Side-chain swaps in a nanobody designed against a Terrabacteria methyltransferase

Target, a methyltransferase from the Terrabacteria group, possibly a single domain of it: MNNKILIRLYIPLIEEEYDIFIPINKRVGTIKQLLEKCISEQNDNGYVLAEDTNLYSKETGKVYDVQLLVKDTDLKNGSRVVLL

Starting nanobody, numbered sequentially along the chain: QVQLVETGGGLVQAGGSLRLSCAASGNTFNLDIMGWYRQAPGKQRELVAAIFSEGKTIYADSVQGRFTISRDNAKNAVYLQMNSLTPEDTAVYFCNAYRRSSAKSPRSDTYWGQGTQVTVSS

The predicted pose of the binder on its target:
């Protein structure tokens, strides 16, 4: 029942904002890779994937550690996140 | 290759202001996003602010209202005006830039400066 949270993701490079559900039992790094893959595919692989991007908290500016599970971070419903 | 050089750091009393500058040199074509990040000793790097080539800005909430990012596309420079500084703003501040590759390349290029120290005393 509570296995996902709703976050607001902003991606400055393509100037897009998404409200997305992410699973709490997956690593941040896994979520980032899936998001980047989906974005690339939506642009017919014409969008440039940035290998050194990070997920940042909009509230604090702190980077989310790719090795942590989402549930072990301060991400929660309504979190604002930047992929940059 | 792009080189980014930050200037303007220093020591300032709490409540004071500083203006950071970052100049990009080399192959500076199509630097779509430039930004400022900071890192205090023993802490992770934090996003401070970013600015698009067309002028749109992003700020971390902790600095919004106190810091202003701006950019001069003709000079390939980005600036950070920092007002109402507190000791918690003490960090090394890094300039960053993204160049978007052509639509045929799957990679963007990102570049970092060497950093400039900002120290805010109470």
């Amino acid at each position: 029942m509570n296995n996902k949270i709703l976050i607001r993701l902003y991606i400055p490079l393509i100037e897009e904002e998404y409200d997305i559900f992410i699973p709490i039992n997956k690593r941040v790094g896994t979520i980032k890779q899936l998001l980047e893959k989906c974005i690339s595919e939506q642009n017919d692989n014409g969008y440039v994937l940035a290998e050194d991007t990070n997920l940042y908290s909009k509230e604090t500016g702190k980077v989310y550690d790719v090795q942590l599970l989402v549930k072990d971070t301060d991400l929660k419903n309504g979190s604002r996140v930047v992929l940059l | 290759q792009v080189q980014l050089v930050e200037t303007g750091g220093g020591l300032v009393q709490a409540g004071g202001s500083l203006r950071l500058s970052c100049a990009a040199s080399g192959n500076t074509f199509n630097l779509d996003i430039m930004g400022w990040y900071r890192q205090a000793p023993g802490k992770q790097r934090e996003l401070v602010a970013a600015i698009f080539s067309e002028g749109k800005t992003i700020y971390a909430d902790s600095v919004q209202g106190r810091f202003t990012i701006s950019r001069d596309n003709a000079k390939n420079a980005v600036y950070l005006q920092m007002n109402s500084l507190t000791p918690e703003d003490t960090a090394v501040y890094f300039c960053n830039a993204y160049r978007r590759s052509s639509a045929k390349s799957p990679r963007s290029d990102t570049y970092w400066g060497q950093g400039t120290q900002v120290t805010v005393s109470s």

The structures and binding effects described here, however plausible, were computed and not measured.

Round 1. With the swap S53I, the design ranked about level with the starting nanobody, which remained the running best. Binder position 53, in CDR2, made no lasting contact with the target as either serine or isoleucine, so the added hydrophobic bulk apparently had nothing to bury against. Elsewhere, binder Ser108 gained a hydrogen bond to the backbone of target Val48, without evident benefit.

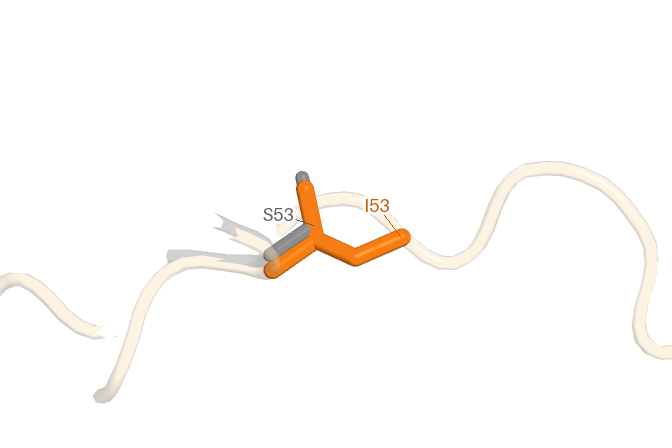
Close-up of S53I, with the old side chain in gray and the new one in orange; target residues, blue in these close-ups, are too distant to be drawn. Here and below, any dashes link polar atoms that lie close in one sampled model; the discussion ignores those that don't recur across predictions.

Round 2. The combination F52I+I58N+Y98L+S108Q ranked far lower and was discarded. It could not be placed on the target with confidence, so only the old contacts could be examined. In CDR2, Phe52 had rested against target Pro12 and Glu15, and Ile58 against target Tyr10, Pro12 and Lys58. In CDR3, Tyr98 had lain against target Leu84 and hydrogen-bonded to its backbone, while Ser108 only grazed the target loop from Val48 to Ala50. Asparagine is a polar substitute for a packing residue, and leucine lacks the tyrosine hydroxyl, but the loss could not be assigned to any one swap.

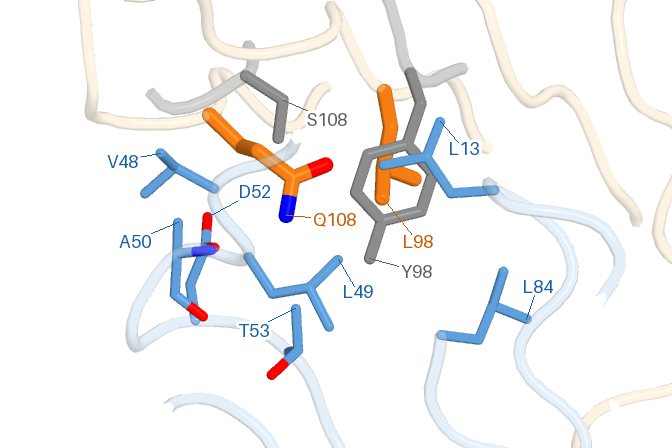
Close-up of S108Q and Y98L with target Leu13, Val48, Leu49, Ala50, Asp52, Thr53 and Leu84.

Round 3. A50L+Y59N+Y98D+P106R was predicted to impair binding severely and was not kept. Again, no reliable binding pose emerged. Binder Ala50 and Pro106 had only brushed target Leu84 and Val48, respectively, and binder Tyr59 had used its backbone to hydrogen-bond to target Lys58. Y98D replaced the ring lying on target Leu84 with a short, negatively charged side chain near target Asp52. Lost packing and charge repulsion were therefore plausible causes, although the other swaps may have contributed.

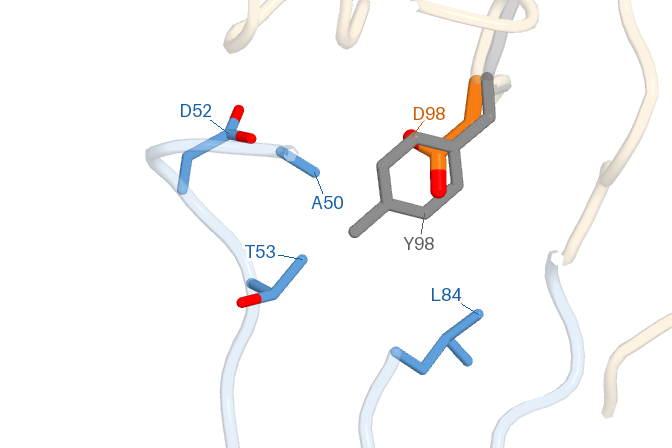
Close-up of Y98D, laid onto the earlier design's pose, with target Ala50, Asp52, Thr53 and Leu84.

Round 4. After the single swap I58G, predicted affinity was much lower, and the starting design stayed the running best. The variant had no dependable pose. Binder Ile58 had filled the space among target Tyr10, Pro12 and Lys58, and glycine has no side chain to take its place. The interface probably relied on this hydrophobic packing, though the flexibility of glycine could also have loosened CDR2.

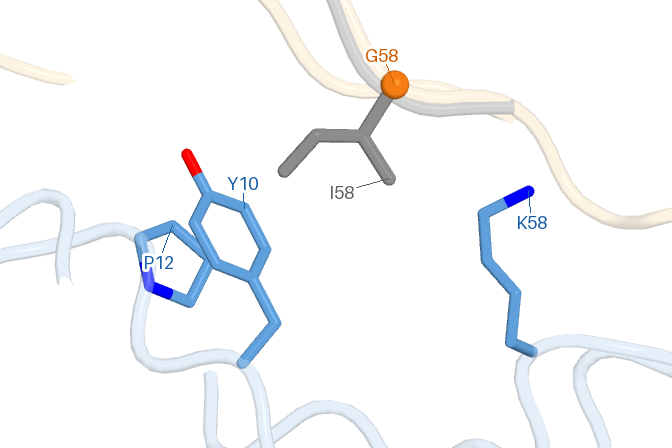
Close-up of I58G, laid onto the earlier design's pose, with target Tyr10, Pro12 and Lys58.

Round 5. With F52Y+Y98R+S105T+S108G, the modelled interaction got stronger, and this variant became the running best. Where binder Phe52 had met target Pro12 and Glu15, Tyr52 lay against Pro12, Leu13 and Leu84 and formed a hydrogen bond to the Leu13 backbone. Binder Arg98 gave up the tyrosine's firm contact with target Leu84 and only skimmed Asp52, Thr53 and Leu84, but it brought a positive charge toward an acidic loop. Binder Thr105 and Gly108 made little or no contact.

The neighbouring contacts also changed. Binder Lys56 reached target Glu15 and the Leu13 backbone, and binder Ile58 reached target Val82, while binder Ile33 left target Pro12 and Leu13 and binder Gln44 left target Val63. Closer CDR2 contact and better charge matching may both have helped, but the swaps were not tested separately.

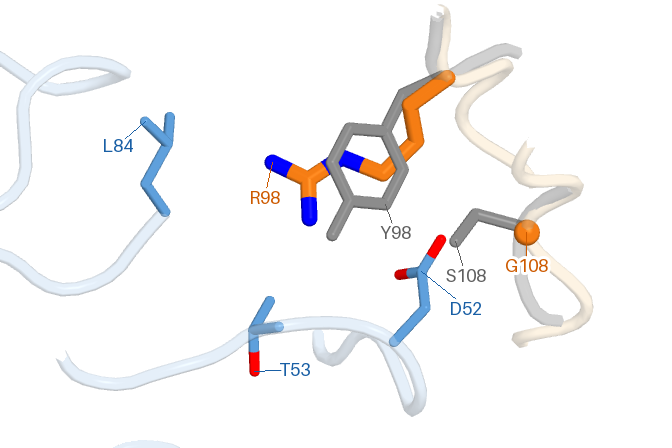
Close-up of Y98R and S108G, with the old binder laid onto the new pose, showing target Asp52, Thr53 and Leu84.

Round 6. K56Y ranked far below the running best and was dropped. Binder Lys56, in CDR2, had hydrogen-bonded to the backbone of target Leu13 and lain along Glu15, whereas the tyrosine touched target Tyr10 instead. Binder Leu47 also lost its packing against target Gly61. New contacts of binder Gln44 with target Val63 and binder Arg98 with target Leu84 did not compensate. A flexible, positive side chain probably suited the surroundings of target Glu15 better than a rigid, neutral ring.

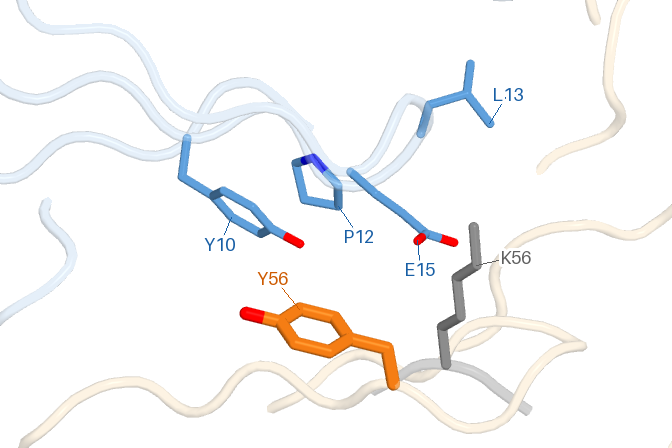
Close-up of K56Y with target Tyr10, Pro12, Leu13 and Glu15.

Round 7. R98K left predicted affinity essentially unchanged, so Arg98 was retained. Binder Lys98 settled against target Leu84, which the arginine had only skimmed, and the pose shifted. Binder Tyr52 traded its packing on target Leu13 and Leu84 for a hydrogen bond to Tyr10, and binder Lys56 lost its bond to the Leu13 backbone. Binder Ile33 and Gln44 regained target Leu13 and Val63, respectively. These changes seemed to cancel, suggesting that either long, basic side chain could serve at position 98.

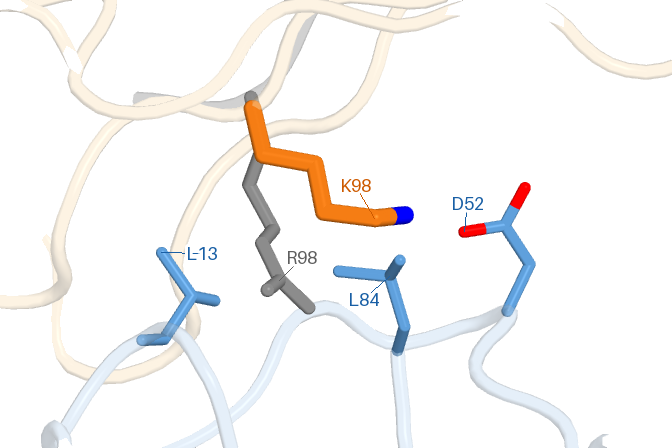
Close-up of R98K, with the old binder laid onto the new pose, showing target Leu13, Asp52 and Leu84.

Round 8. The pair Y52S+E54S was predicted to improve binding and was carried forward as the running best. Binder Ser52 gave up the tyrosine's contacts with target Pro12, Leu13 and Leu84, and instead sat against Glu15 and hydrogen-bonded to it. Binder Glu54 had made no steady contact in the preceding design, although in the starting one it had been unfavourably close to the like charge of target Glu15. Ser54 now formed a hydrogen bond with that glutamate.

Binder Ile33 returned to target Pro12 and Leu13, and framework Leu47 gained target Val82. In exchange, binder Lys56 lost its bond to the target Leu13 backbone, binder Ile58 its packing on target Pro12, and binder Asp61 its packing on target Lys58. Small hydroxyl donors likely matched the Glu15 carboxylate better than a large ring and an acid had, although the share of each swap remained unknown.

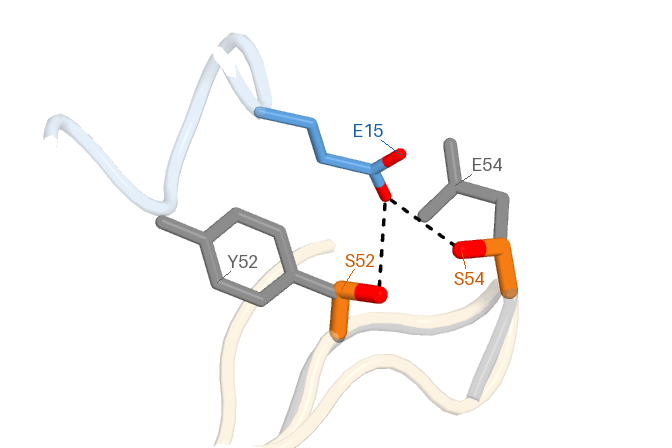
Close-up of Y52S and E54S, with the old binder laid onto the new pose, showing target Glu15.

Round 9. K104S made no appreciable difference to the ranking and was not adopted. Neither lysine nor serine at this CDR3 position engaged the target steadily. Removing a positive charge away from the contact surface thus appeared harmless.

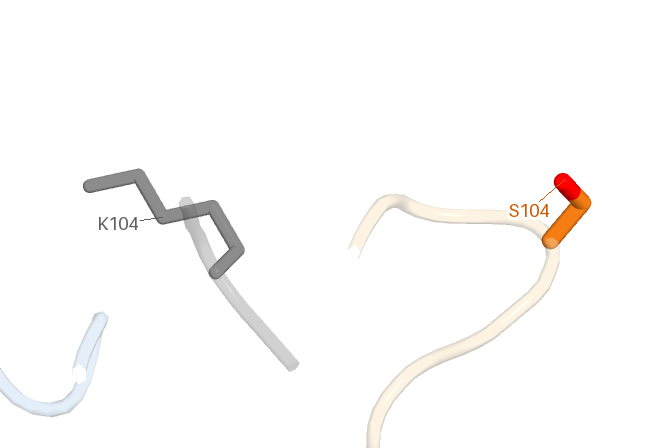
Close-up of K104S, with the old binder laid onto the new pose and no target residue near enough to be drawn.

Round 10. Predicted affinity was higher with I33V, which joined the running best. This CDR1 residue lay against target Pro12 and Leu13 both before and after the swap, and the only other change was the loss of a salt bridge between binder Asp61 and target Arg80. The contacts did not explain the gain. Valine, shorter by one carbon but still branched and hydrophobic, may simply have fitted the loop more comfortably.

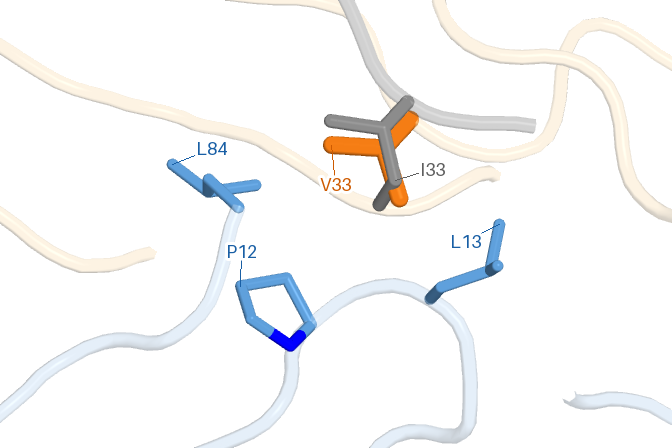
Close-up of I33V with target Pro12, Leu13 and Leu84.

Round 11. Under R99K, the modelled interaction was about as strong as before, and the running best stood. Binder position 99, in CDR3, had no persistent target contact with either residue, and the swap preserved its charge. Framework Glu46 lost contact with target Lys62 at no evident cost.

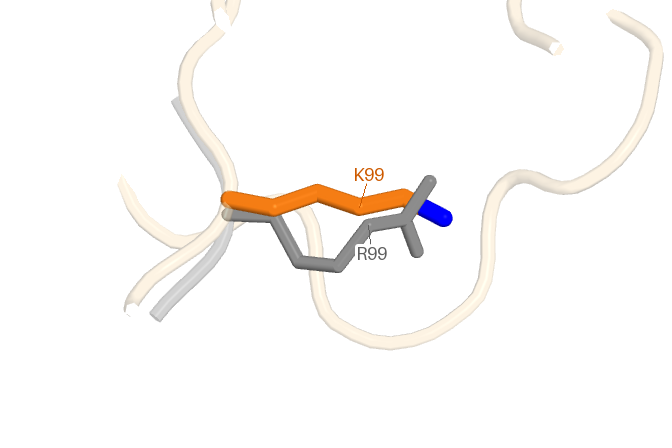
Close-up of R99K, with no target residue near enough to be drawn.

Round 12. S53I+R98E ranked much lower and was rejected. No confident placement on the target was found. In the running best, binder Arg98 had by now formed a salt bridge with target Asp52, and it lay against target Leu84 while hydrogen-bonding to its backbone. Glutamate would turn the attraction to Asp52 into repulsion. Binder Ser53 had no steady contact, and S53I alone had been neutral in round 1, albeit in an earlier design, so the charge reversal was the likelier cause.

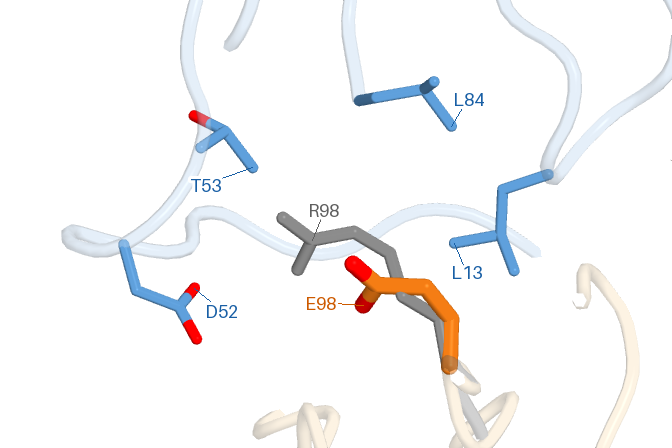
Close-up of R98E, laid onto the earlier design's pose, with target Leu13, Asp52, Thr53 and Leu84.

Round 13. L31I+D32E, both in CDR1, was predicted to leave binding much as it was, and neither swap was kept. Binder position 31 stayed out of steady contact. The longer Glu32 pressed against target Leu13, which Asp32 had only grazed, but also carried its negative charge close to target Glu15. Binder Val33 gained target Leu84, and binder Ser52 exchanged its hydrogen bond to target Glu15 for one to the Pro12 backbone. The extra packing may have been offset by the poorer arrangement around Glu15.

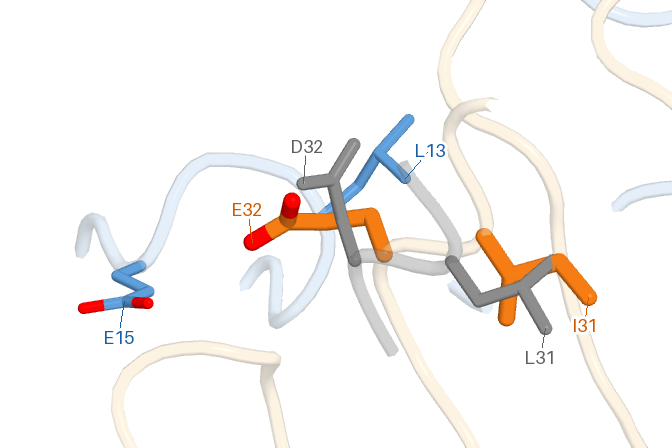
Close-up of D32E and L31I with target Leu13 and Glu15.

Round 14. With K56A+Y59W, the modelled interaction got weaker, and the running best was unchanged. Binder Lys56 had by this stage only lightly touched target Tyr10 and Glu15; Ala56 sat against Glu15 but offered it no countercharge. Binder Trp59 kept the backbone hydrogen bond that tyrosine had made to target Lys58, and the salt bridge between binder Asp61 and target Arg80 returned. Loss of the positive charge at binder position 56 would agree with round 6, but an effect of the bulky tryptophan could not be excluded.

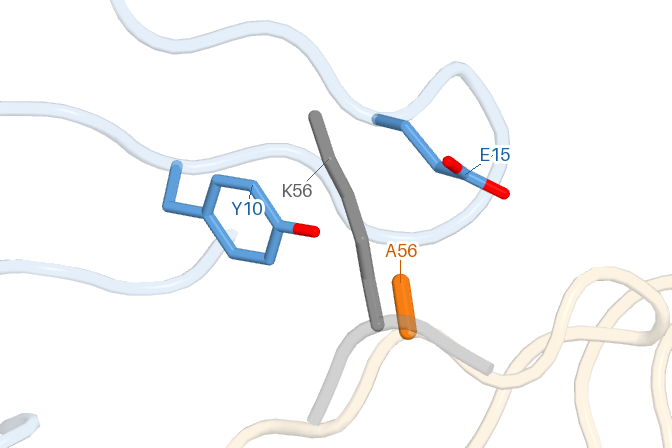
Close-up of K56A with target Tyr10 and Glu15.

Round 15. Predicted affinity fell sharply with R98W, which was set aside. Binder Trp98 spread across target Leu13, Ala50, Thr53 and Leu84, and binder Asp61 again paired with target Arg80. However, the arginine's salt bridge to target Asp52 and its hydrogen bond to the Leu84 backbone were both gone. Broader packing apparently could not replace these polar interactions. Tyrosine, which the starting design had accommodated here, had at least supplied the backbone bond.

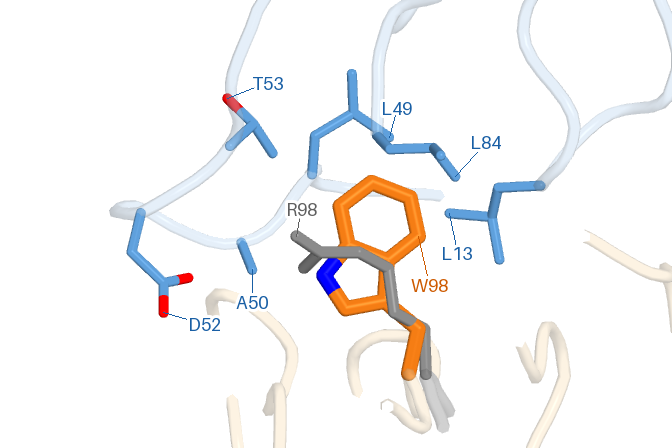
Close-up of R98W with target Leu13, Leu49, Ala50, Asp52, Thr53 and Leu84.

Round 16. S101A+G108L ranked on a par with the running best and was not taken forward. In CDR3, Ala101 met target Val48 as Ser101 had, suggesting that the hydroxyl was dispensable. Binder Leu108 reached target Leu13 and Ala50, whereas the glycine had only brushed Val48, but binder Thr110 lost contact with target Asp52. The loop seemed to have exchanged one patch of contact for another of similar value.

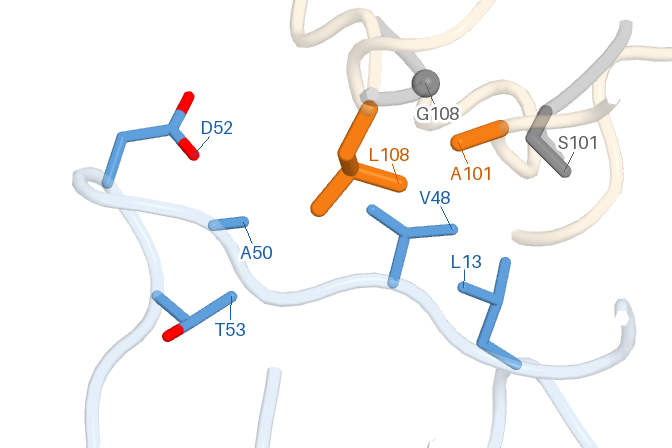
Close-up of G108L and S101A with target Leu13, Val48, Ala50, Asp52 and Thr53.

Round 17. D32W+Y59K had little effect on predicted affinity, and the running best was retained. Binder Trp32 made no steady contact, losing even the aspartate's slight touch on target Leu13. Binder Lys59 preserved the hydrogen bond to target Lys58, as expected for an interaction made through the binder's backbone. Binder Ser54 added a backbone hydrogen bond to target Glu15, and binder Asp61 gained a backbone bond with target Glu59 and the salt bridge with Arg80, while binder Thr110 left target Asp52. The added polar contacts brought no net benefit in the model.

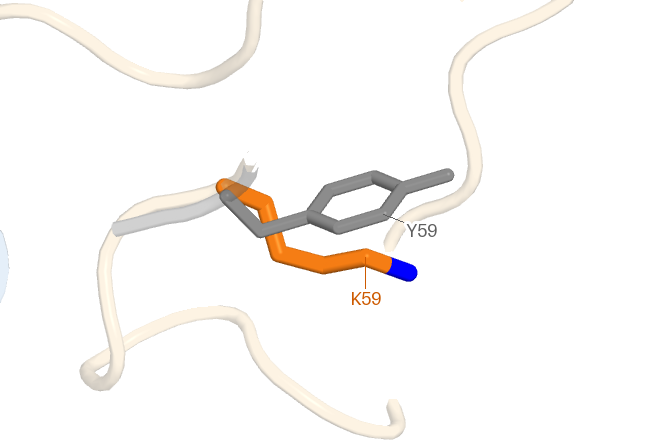
Close-up of Y59K, with no target residue near enough to be drawn.

The best design overall was that of round 10, which carried I33V+F52S+E54S+Y98R+S105T+S108G relative to the start. It ranked far higher than the starting nanobody, and its interface was predicted with confidence.

Final nanobody: QVQLVETGGGLVQAGGSLRLSCAASGNTFNLDVMGWYRQAPGKQRELVAAISSSGKTIYADSVQGRFTISRDNAKNAVYLQMNSLTPEDTAVYFCNARRRSSAKTPRGDTYWGQGTQVTVSS

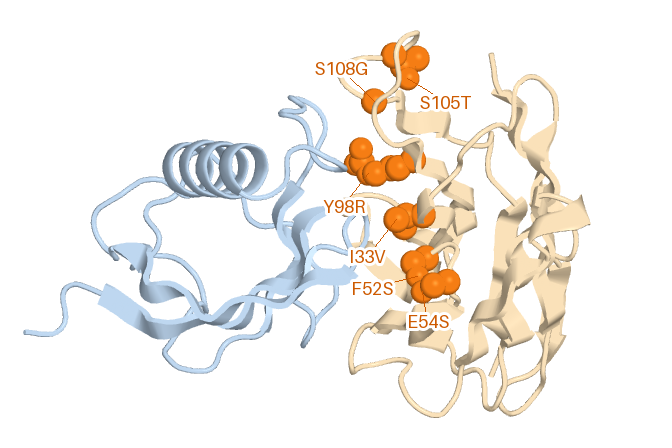
The whole final complex, with the target in pale blue, the binder in pale orange and the side chains that differ from the start as orange spheres.

For this target, the predictions favoured hydrophobic packing flanked by well-matched polar groups. At binder position 58, they favoured isoleucine against target Tyr10, Lys58 and Val82, and at position 33 a compact valine on target Pro12 and Leu13. Target Glu15 was best served by small hydrogen-bond donors at binder positions 52 and 54, with lysine retained nearby at 56. Position 98 called for a long, basic side chain able to pair with target Asp52 while lying along Leu84. Elsewhere in CDR3, Arg100, Ser101 and Thr110 rested on target Leu13, Val48 and Asp52, respectively.

The framework carried much of the remaining interface and was never varied. Binder Tyr37 and Leu47 covered target Tyr56, with Leu47 also reaching Val82 and Leu84, and binder Gln44 and Glu46 met the target loop from Gly61 to Val63. Binder Asp61 formed a salt bridge with target Lys58, despite lying close to the like charge of target Glu59. Backbone hydrogen bonds joined binder Leu47 to target Gly61, and binder positions 59 and 61 to target Lys58.

The predictions argued against removing the side chain at binder position 58, placing tyrosine at 56 or tryptophan at 98, and, less directly, putting an acid at 98 or close to target Glu15. Swaps at binder positions 31, 53, 99 and 104, which lacked steady contact, offered no predicted gain. Nor did additional packing help when it came at the cost of the polar contacts with target Glu15 or Asp52.